Mutating a nanobody against a DUF192 domain protein

How does a binder grip a surface where aromatic rings, charged side chains and exposed backbone lie side by side? It has to cover the rings while giving the polar groups partners to replace the water they lose. That was the problem posed by this site on a DUF192 domain-containing protein from the Parcubacteria group.

Target sequence: MPIPSLIGQDQEREIRSIDISGRIVQVEIADTPAEREKGLSGREGLAPGEGMLFVFPEDGVYSFWMKDMRFAIDILWISREGVIVDVRENVSPESYPAAFTPRGEARYAVELPAGYAEEYSVRPGDAVRL

Starting nanobody: DVQLVESGGGLVQPGGSLRLSCAASGRTFRLYSMGWFRQAPGKAREFVVAIPADSSDDDAVSLEGRFTISRDNAKNTVYLQINSLRPEDTAVYYCASVLHPKVIDLRNPKEYDYWGQGTLVTVSS

Modelled complex:
């Protein structure tokens, strides 16, 4: 069963198109503490071309955990200037409680379907337009 | 629901070492990330060292190499080892904890939900 698309949904969630290394991805926004804590936990998966954008209130070294996750993801950390700082590929739910900590400060992060970064050659230094 | 009690503070000589302990109450200690912070008079609370929940020492984040953290999940205790003490290390040292979240910056004191009362470390001049 494909994950329901954003089209035709009557939801309160904020959805945004962002450009990752020249490709458009539809992202759900996690911008409050509660939204960031929930993340994709409990979800069955991500539809192709979809992800979740985490918006932090300040620059920081934001560690991620796979708490209550049901599928593998890729994680991108993004500076306030829109530059990818670090990439972790194929982060598995079975990794919990291991921490995934970026190499530097970020203002944003994006969770994507596992394998996205390899498939589209997304690398540190690449641009993200929010 | 978590209570934290620091101990081991006191007066020490420059160049010495000190080990602080933080005993945690409550269930599921291993699911909490633990941090040590300090506050000198007139200064903001400063990050010292942290260790993620259910992790090895390799995952610890430290202000600098003189500070190391370890945890003993069997005793519900986290330790801060301070080596090569300097007068500027004089401060009240606080233990803090947060239930293992999905995403946080362990160096940011605003991320932590539970705080101890602190233990004073004084390094003589």
């Amino acid at each position: 069963m494909p994950i329901p698309s954003l089209i035709g949904q009557d939801q309160e969630r904020e959805i945004r198109s962002i450009d990752i290394s020249g490709r458009i991805v539809q992202v759900e926004i996690a911008d409050t503490p509660a939204e960031r804590e929930k993340g994709l936990s409990g979800r069955e998966g991500l539809a192709p071309g979809e992800g979740m954008l985490f918006v932090f209130p300040e620059d920081g070294v934001y560690s991620f955990w796979m708490k209550d996750m049901r599928f593998a993801i890729d994680i991108l950390w993004i500076s306030r200037e829109g530059v990818i700082v670090d990439v972790r590929e194929n982060v598995s739910p079975e990794s919990y409680p291991a921490a995934f900590t970026p190499r530097g400060e970020a203002r944003y992060a994006v969770e994507l379907p596992a394998g996205y970064a390899e498939e589209y050659s997304v690398r540190p230094g690449d641009a993200v337009r929010l | 629901d978590v209570q934290l009690v620091e101990s081991g503070g006191g007066l020490v000589q420059p160049g010495g070492s000190l080990r602080l302990s933080c005993a945690a109450s409550g269930r599921t200690f291993r699911l909490y990330s633990m941090g040590w912070f300090r506050q000198a008079p007139g200064k903001a609370r400063e990050f010292v060292v942290a260790i993620p929940a259910d992790s090895s020492d390799d995952d610890a984040v430290s202000l600098e190499g003189r500070f190391t953290i370890s945890r003993d999940n069997a005793k519900n205790t986290v330790y801060l080892q301070i080596n090569s003490l300097r007068p500027e290390d004089t401060a009240v040292y606080y233990c803090a904890s947060v239930l293992h979240p999905k995403v946080i910056d362990l160096r940011n004191p605003k991320e932590y939900d539970y705080w101890g009362q602190g233990t004073l470390v004084t390094v003589s001049s």

All structures and effects here came from a predictive model, and real binding may differ. Numbering is sequential along each chain and follows no antibody scheme. Each mutation was made in the incumbent, the best nanobody so far.

P101L replaced a CDR3 proline that only grazed target Glu37, Trp65 and Lys67. The mutant ranked worse. Leucine just brushed Glu37 and Trp65, so it probably added bulk without burying useful surface.

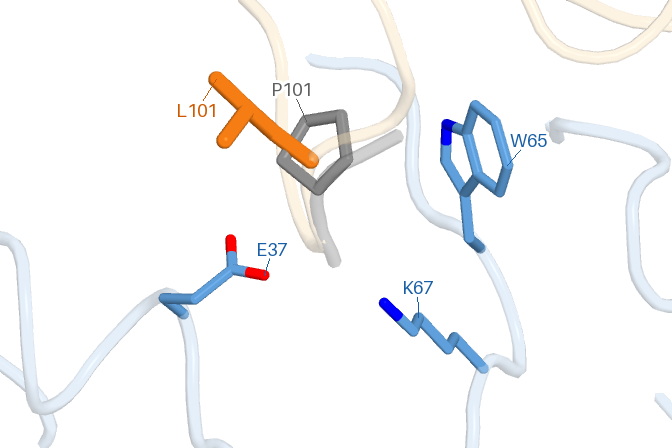
P101L near target Glu37, Trp65 and Lys67, with the old side chain gray, the new one orange and target residues blue. Each close-up shows one of several predicted models, with close polar atoms joined by dashes; the text goes by what most predictions agree on, which may be fewer bonds.

In CDR1, S33K changed a serine in slight contact with target Trp65. Predicted binding was far weaker, and the model could not place the nanobody reliably. A long, charged chain may not fit beside that ring.

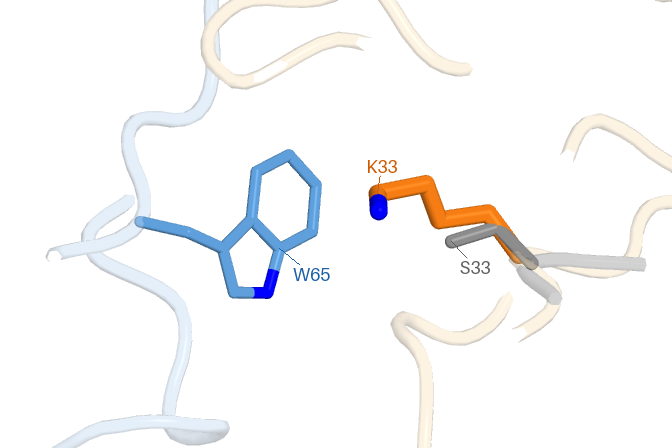
S33K beside target Trp65.

K102L altered a CDR3 lysine that formed a salt bridge with target Glu111, lay against Glu37 and Phe54, and hydrogen-bonded through its backbone to Glu37 and Trp65. This was predicted to be very harmful. No dependable complex emerged, plausibly because leucine cannot reach or neutralize Glu111.

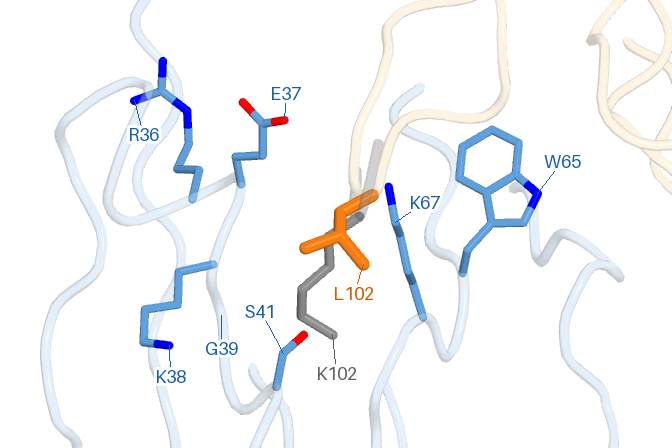
K102L with target Glu37, Gly39, Trp65 and their neighbors.

Asp105 in CDR3 rested on target Gly60 and Tyr62 and hydrogen-bonded to the Val61 backbone. Its mutation, D105L, was predicted to be harmless but no improvement, and was not kept. Leucine lost the bond while touching target Glu58, Gly60, Val61 and Tyr62. Binder Arg107 left Val61 and gained a salt bridge to target Glu58 and a bond to the Asp59 backbone, so gains and losses may have cancelled.

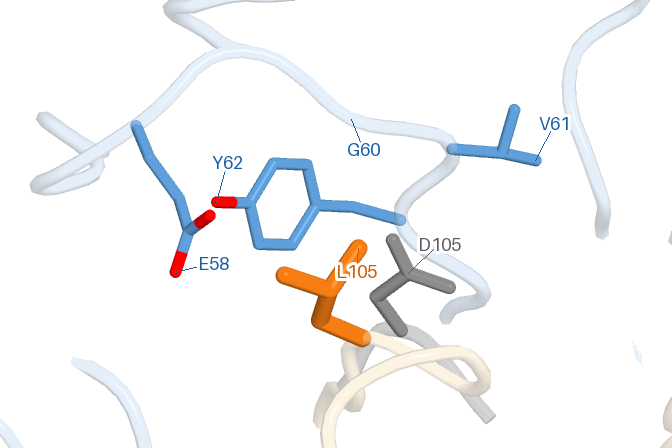
D105L among target Glu58, Gly60, Val61 and Tyr62.

I104Y put a ring where CDR3 isoleucine leaned on target Trp65 and paired backbones with Ser63. By the model, this mutant was much less likely to bind, and its placement was uncertain. Tyrosine may be too bulky to let the backbones meet.

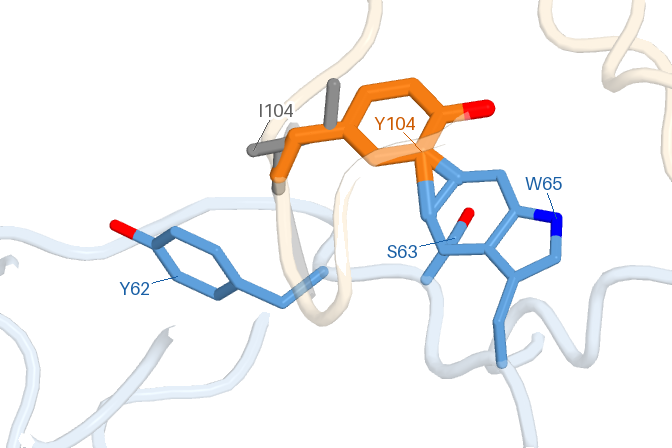
I104Y with target Tyr62, Ser63 and Trp65.

L106F enlarged a CDR3 leucine that scarcely reached target Val61. The ranking hardly moved, so leucine stayed. Phenylalanine contacted target Ser63 and Trp65, and binder Pro101 settled against Trp65, but the added contact brought no evident benefit.

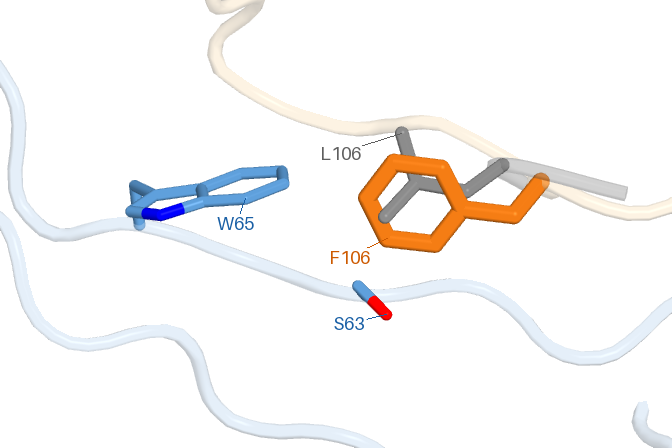
L106F beside target Ser63 and Trp65.

D105H revisited the aspartate that lay on target Gly60 and Tyr62 and bonded to the Val61 backbone. Predicted binding was weaker. Histidine kept those interactions and also touched target Glu58, so the contacts do not explain the decline.

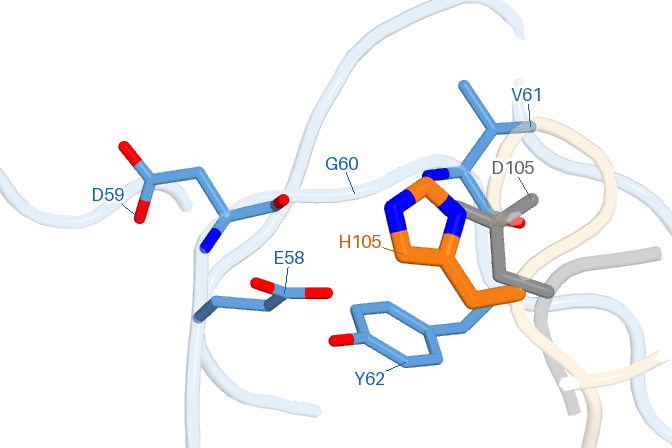
D105H along target Glu58 through Tyr62.

V103E introduced an acid where CDR3 valine nestled among target Arg36, Phe56, Tyr62 and Phe64. It ranked far worse, with no trustworthy binding geometry. Burying a carboxylate among aromatic rings probably cost more than Arg36 could repay.

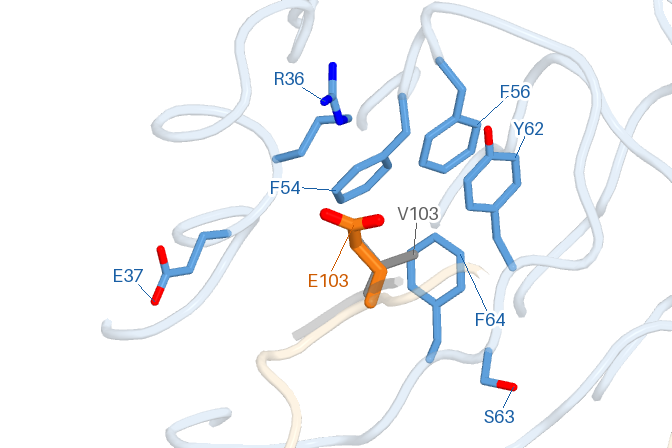
V103E amid target Arg36, Phe54, Phe56, Tyr62 and Phe64.

R107T shortened a CDR3 arginine that touched target Val61 and formed a salt bridge with target Glu105. The mutation was predicted to be helpful, and this mutant became the incumbent. Threonine gave up the bridge but stayed on Val61, while binder His100 gained packing and a hydrogen bond with target Ser63. The smaller residue may have let the loop sit better along the target strand.

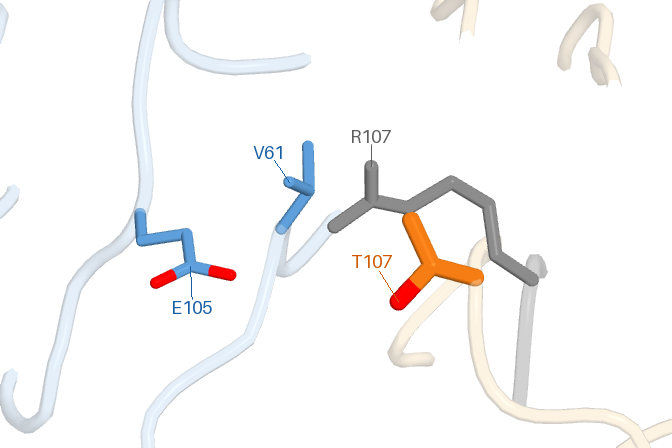
R107T with target Val61 and Glu105.

On that background, P101G removed the ring of a proline whose backbone now hydrogen-bonded to target Trp65. Predicted binding was much stronger, and glycine was carried forward with Thr107. The same bond remained, so no new contact at this position accounts for the gain. Glycine may allow a backbone shape that both proline and leucine disfavor.

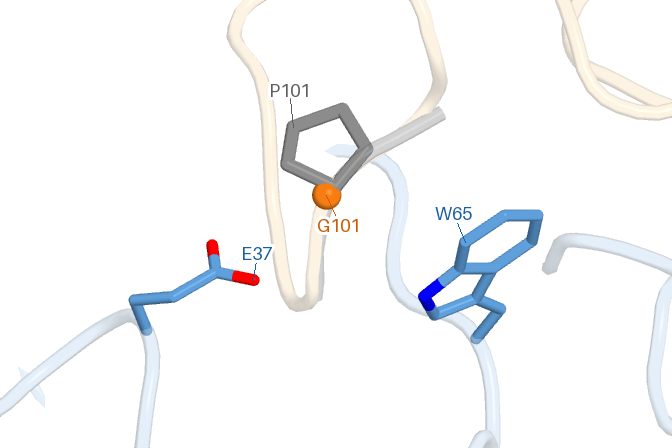
P101G near target Glu37 and Trp65.

In the new incumbent, Leu106 paired backbones with target Val61 and rested against Ser63. L106M, which swapped in an unbranched chain, ranked far worse. Methionine made the same contacts, leaving the cause unclear, although its greater flexibility could carry a cost.

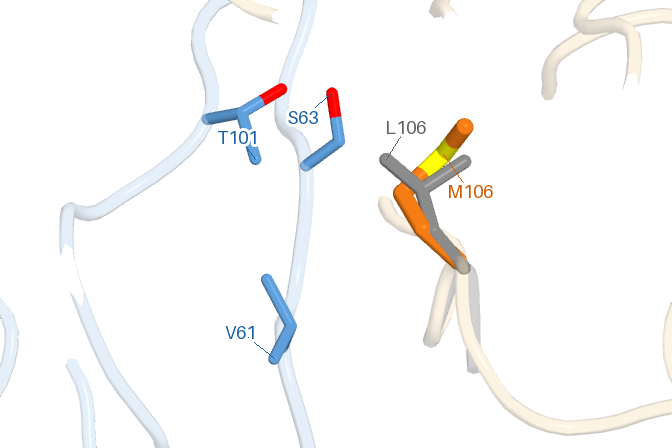
L106M with target Val61, Ser63 and Thr101.

A53I added bulk to a CDR2 alanine lying against target Trp65. The model judged binding much less likely. Isoleucine still touched Trp65, but binder Leu31 lost contact with target Pro97, and binder Lys102 with target Phe64. The larger side chain may have propped the surfaces apart.

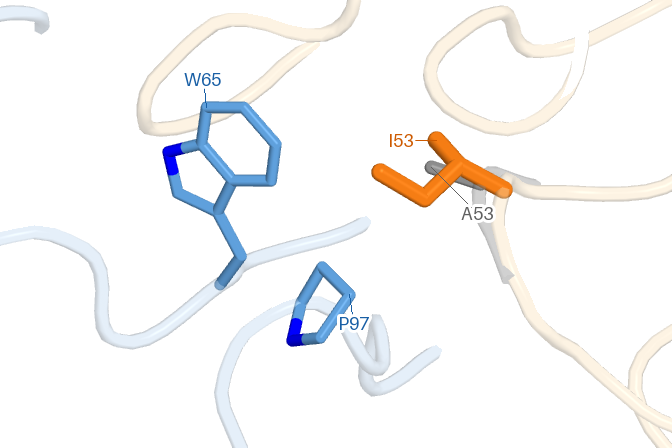
A53I near target Trp65 and Pro97.

V103I added one carbon to the valine, now surrounded by target Phe54, Phe56, Tyr62 and Phe64. It was predicted to be very harmful. Isoleucine kept those neighbors and reached Arg36, but binder His100 lost its bond to the target Ser63 backbone, and Lys102 came away from Phe54 and Phe64. Overfilling the pocket probably displaced the adjoining loop.

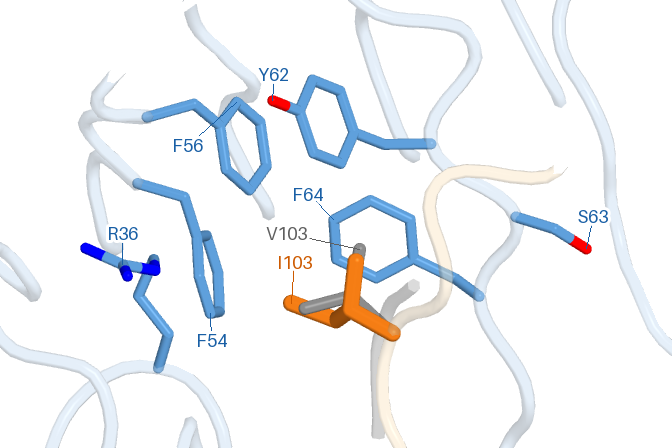
V103I amid target Arg36, Phe54, Phe56, Tyr62 and Phe64.

L106V trimmed the leucine that touched target Ser63 and paired backbones with Val61. Predicted binding weakened. Valine kept the pairing but lay against Val61 instead of Ser63. Binder Val103 picked up target Arg36, while binder Asn108 lost its hydrogen bond to target Glu58, suggesting that the shorter side chain shifted the loop.

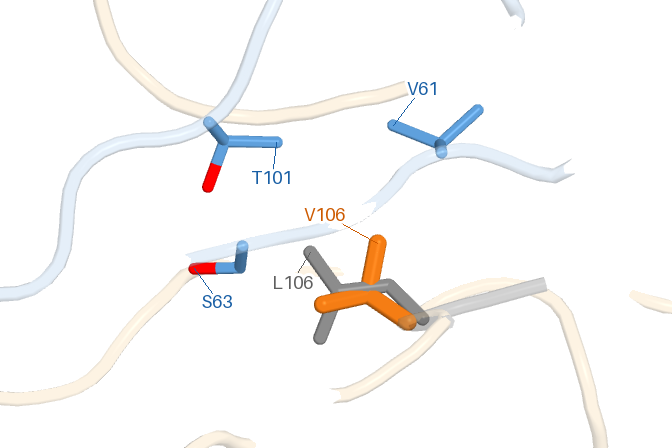
L106V with target Val61, Ser63 and Thr101.

D59E lengthened a CDR2 aspartate that formed a salt bridge with target Arg88 and both touched and hydrogen-bonded to Thr101. The mutant ranked better and became the incumbent. Glutamate retained the bridge and hydrogen bonds but no longer packed against Thr101. Its extra reach may have eased the geometry, though the contacts alone do not show why it helped.

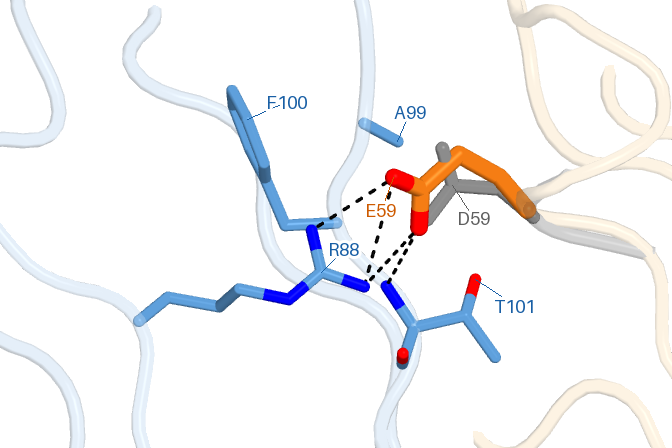
D59E with target Arg88, Ala99, Phe100 and Thr101.

V103R placed a long, positive side chain where valine met target Phe56, Tyr62 and Phe64. Predicted binding was far weaker, and the model found no convincing arrangement. Together with the glutamate and isoleucine results, this suggests a pocket that accepts neither charge nor extra volume.

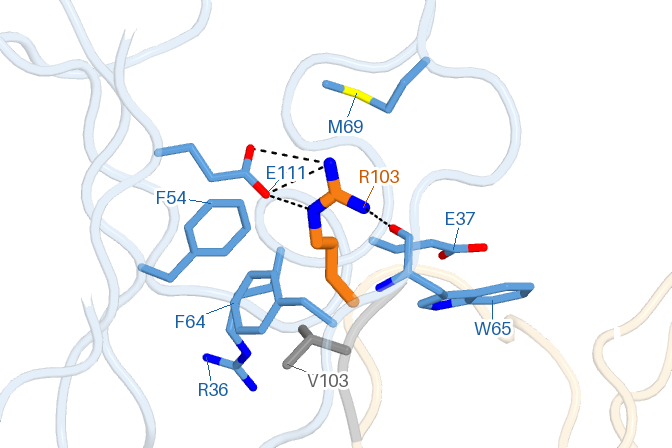
V103R with target Arg36, Glu37, Phe54, Phe64 and Glu111.

The best design overall carried R107T, P101G and D59E. It ranked far better than the starting nanobody, and its interface was predicted with confidence.

Final nanobody: DVQLVESGGGLVQPGGSLRLSCAASGRTFRLYSMGWFRQAPGKAREFVVAIPADSSDDEAVSLEGRFTISRDNAKNTVYLQINSLRPEDTAVYYCASVLHGKVIDLTNPKEYDYWGQGTLVTVSS

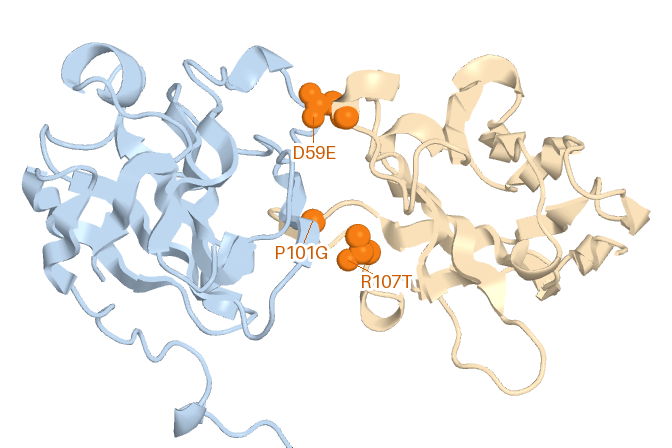
The final complex, with the target pale blue, the binder pale orange and side chains that differ from the start as orange spheres.

For this target, the predictions favored a CDR3 laid along target Val61 to Trp65, with binder Lys102, Ile104 and Leu106 making backbone pairs. Among side chains, they favored lysine at 102 to reach target Glu111, a small nonpolar valine at 103 in the aromatic pocket, and isoleucine over tyrosine at 104. Leucine at 106 beat methionine and valine, although phenylalanine was tolerated in the starting design. Position 105 accepted aspartate or leucine better than histidine.

Around that core, the model preferred glycine at 101 and a compact threonine at 107, with binder His100 hydrogen-bonding to target Ser63. In CDR2 it favored glutamate at 59, facing target Arg88. The predictions argued against larger residues at binder positions 33 and 53 beside target Trp65, against charge or added bulk at 103, and against assuming that more contacts mean a better fit.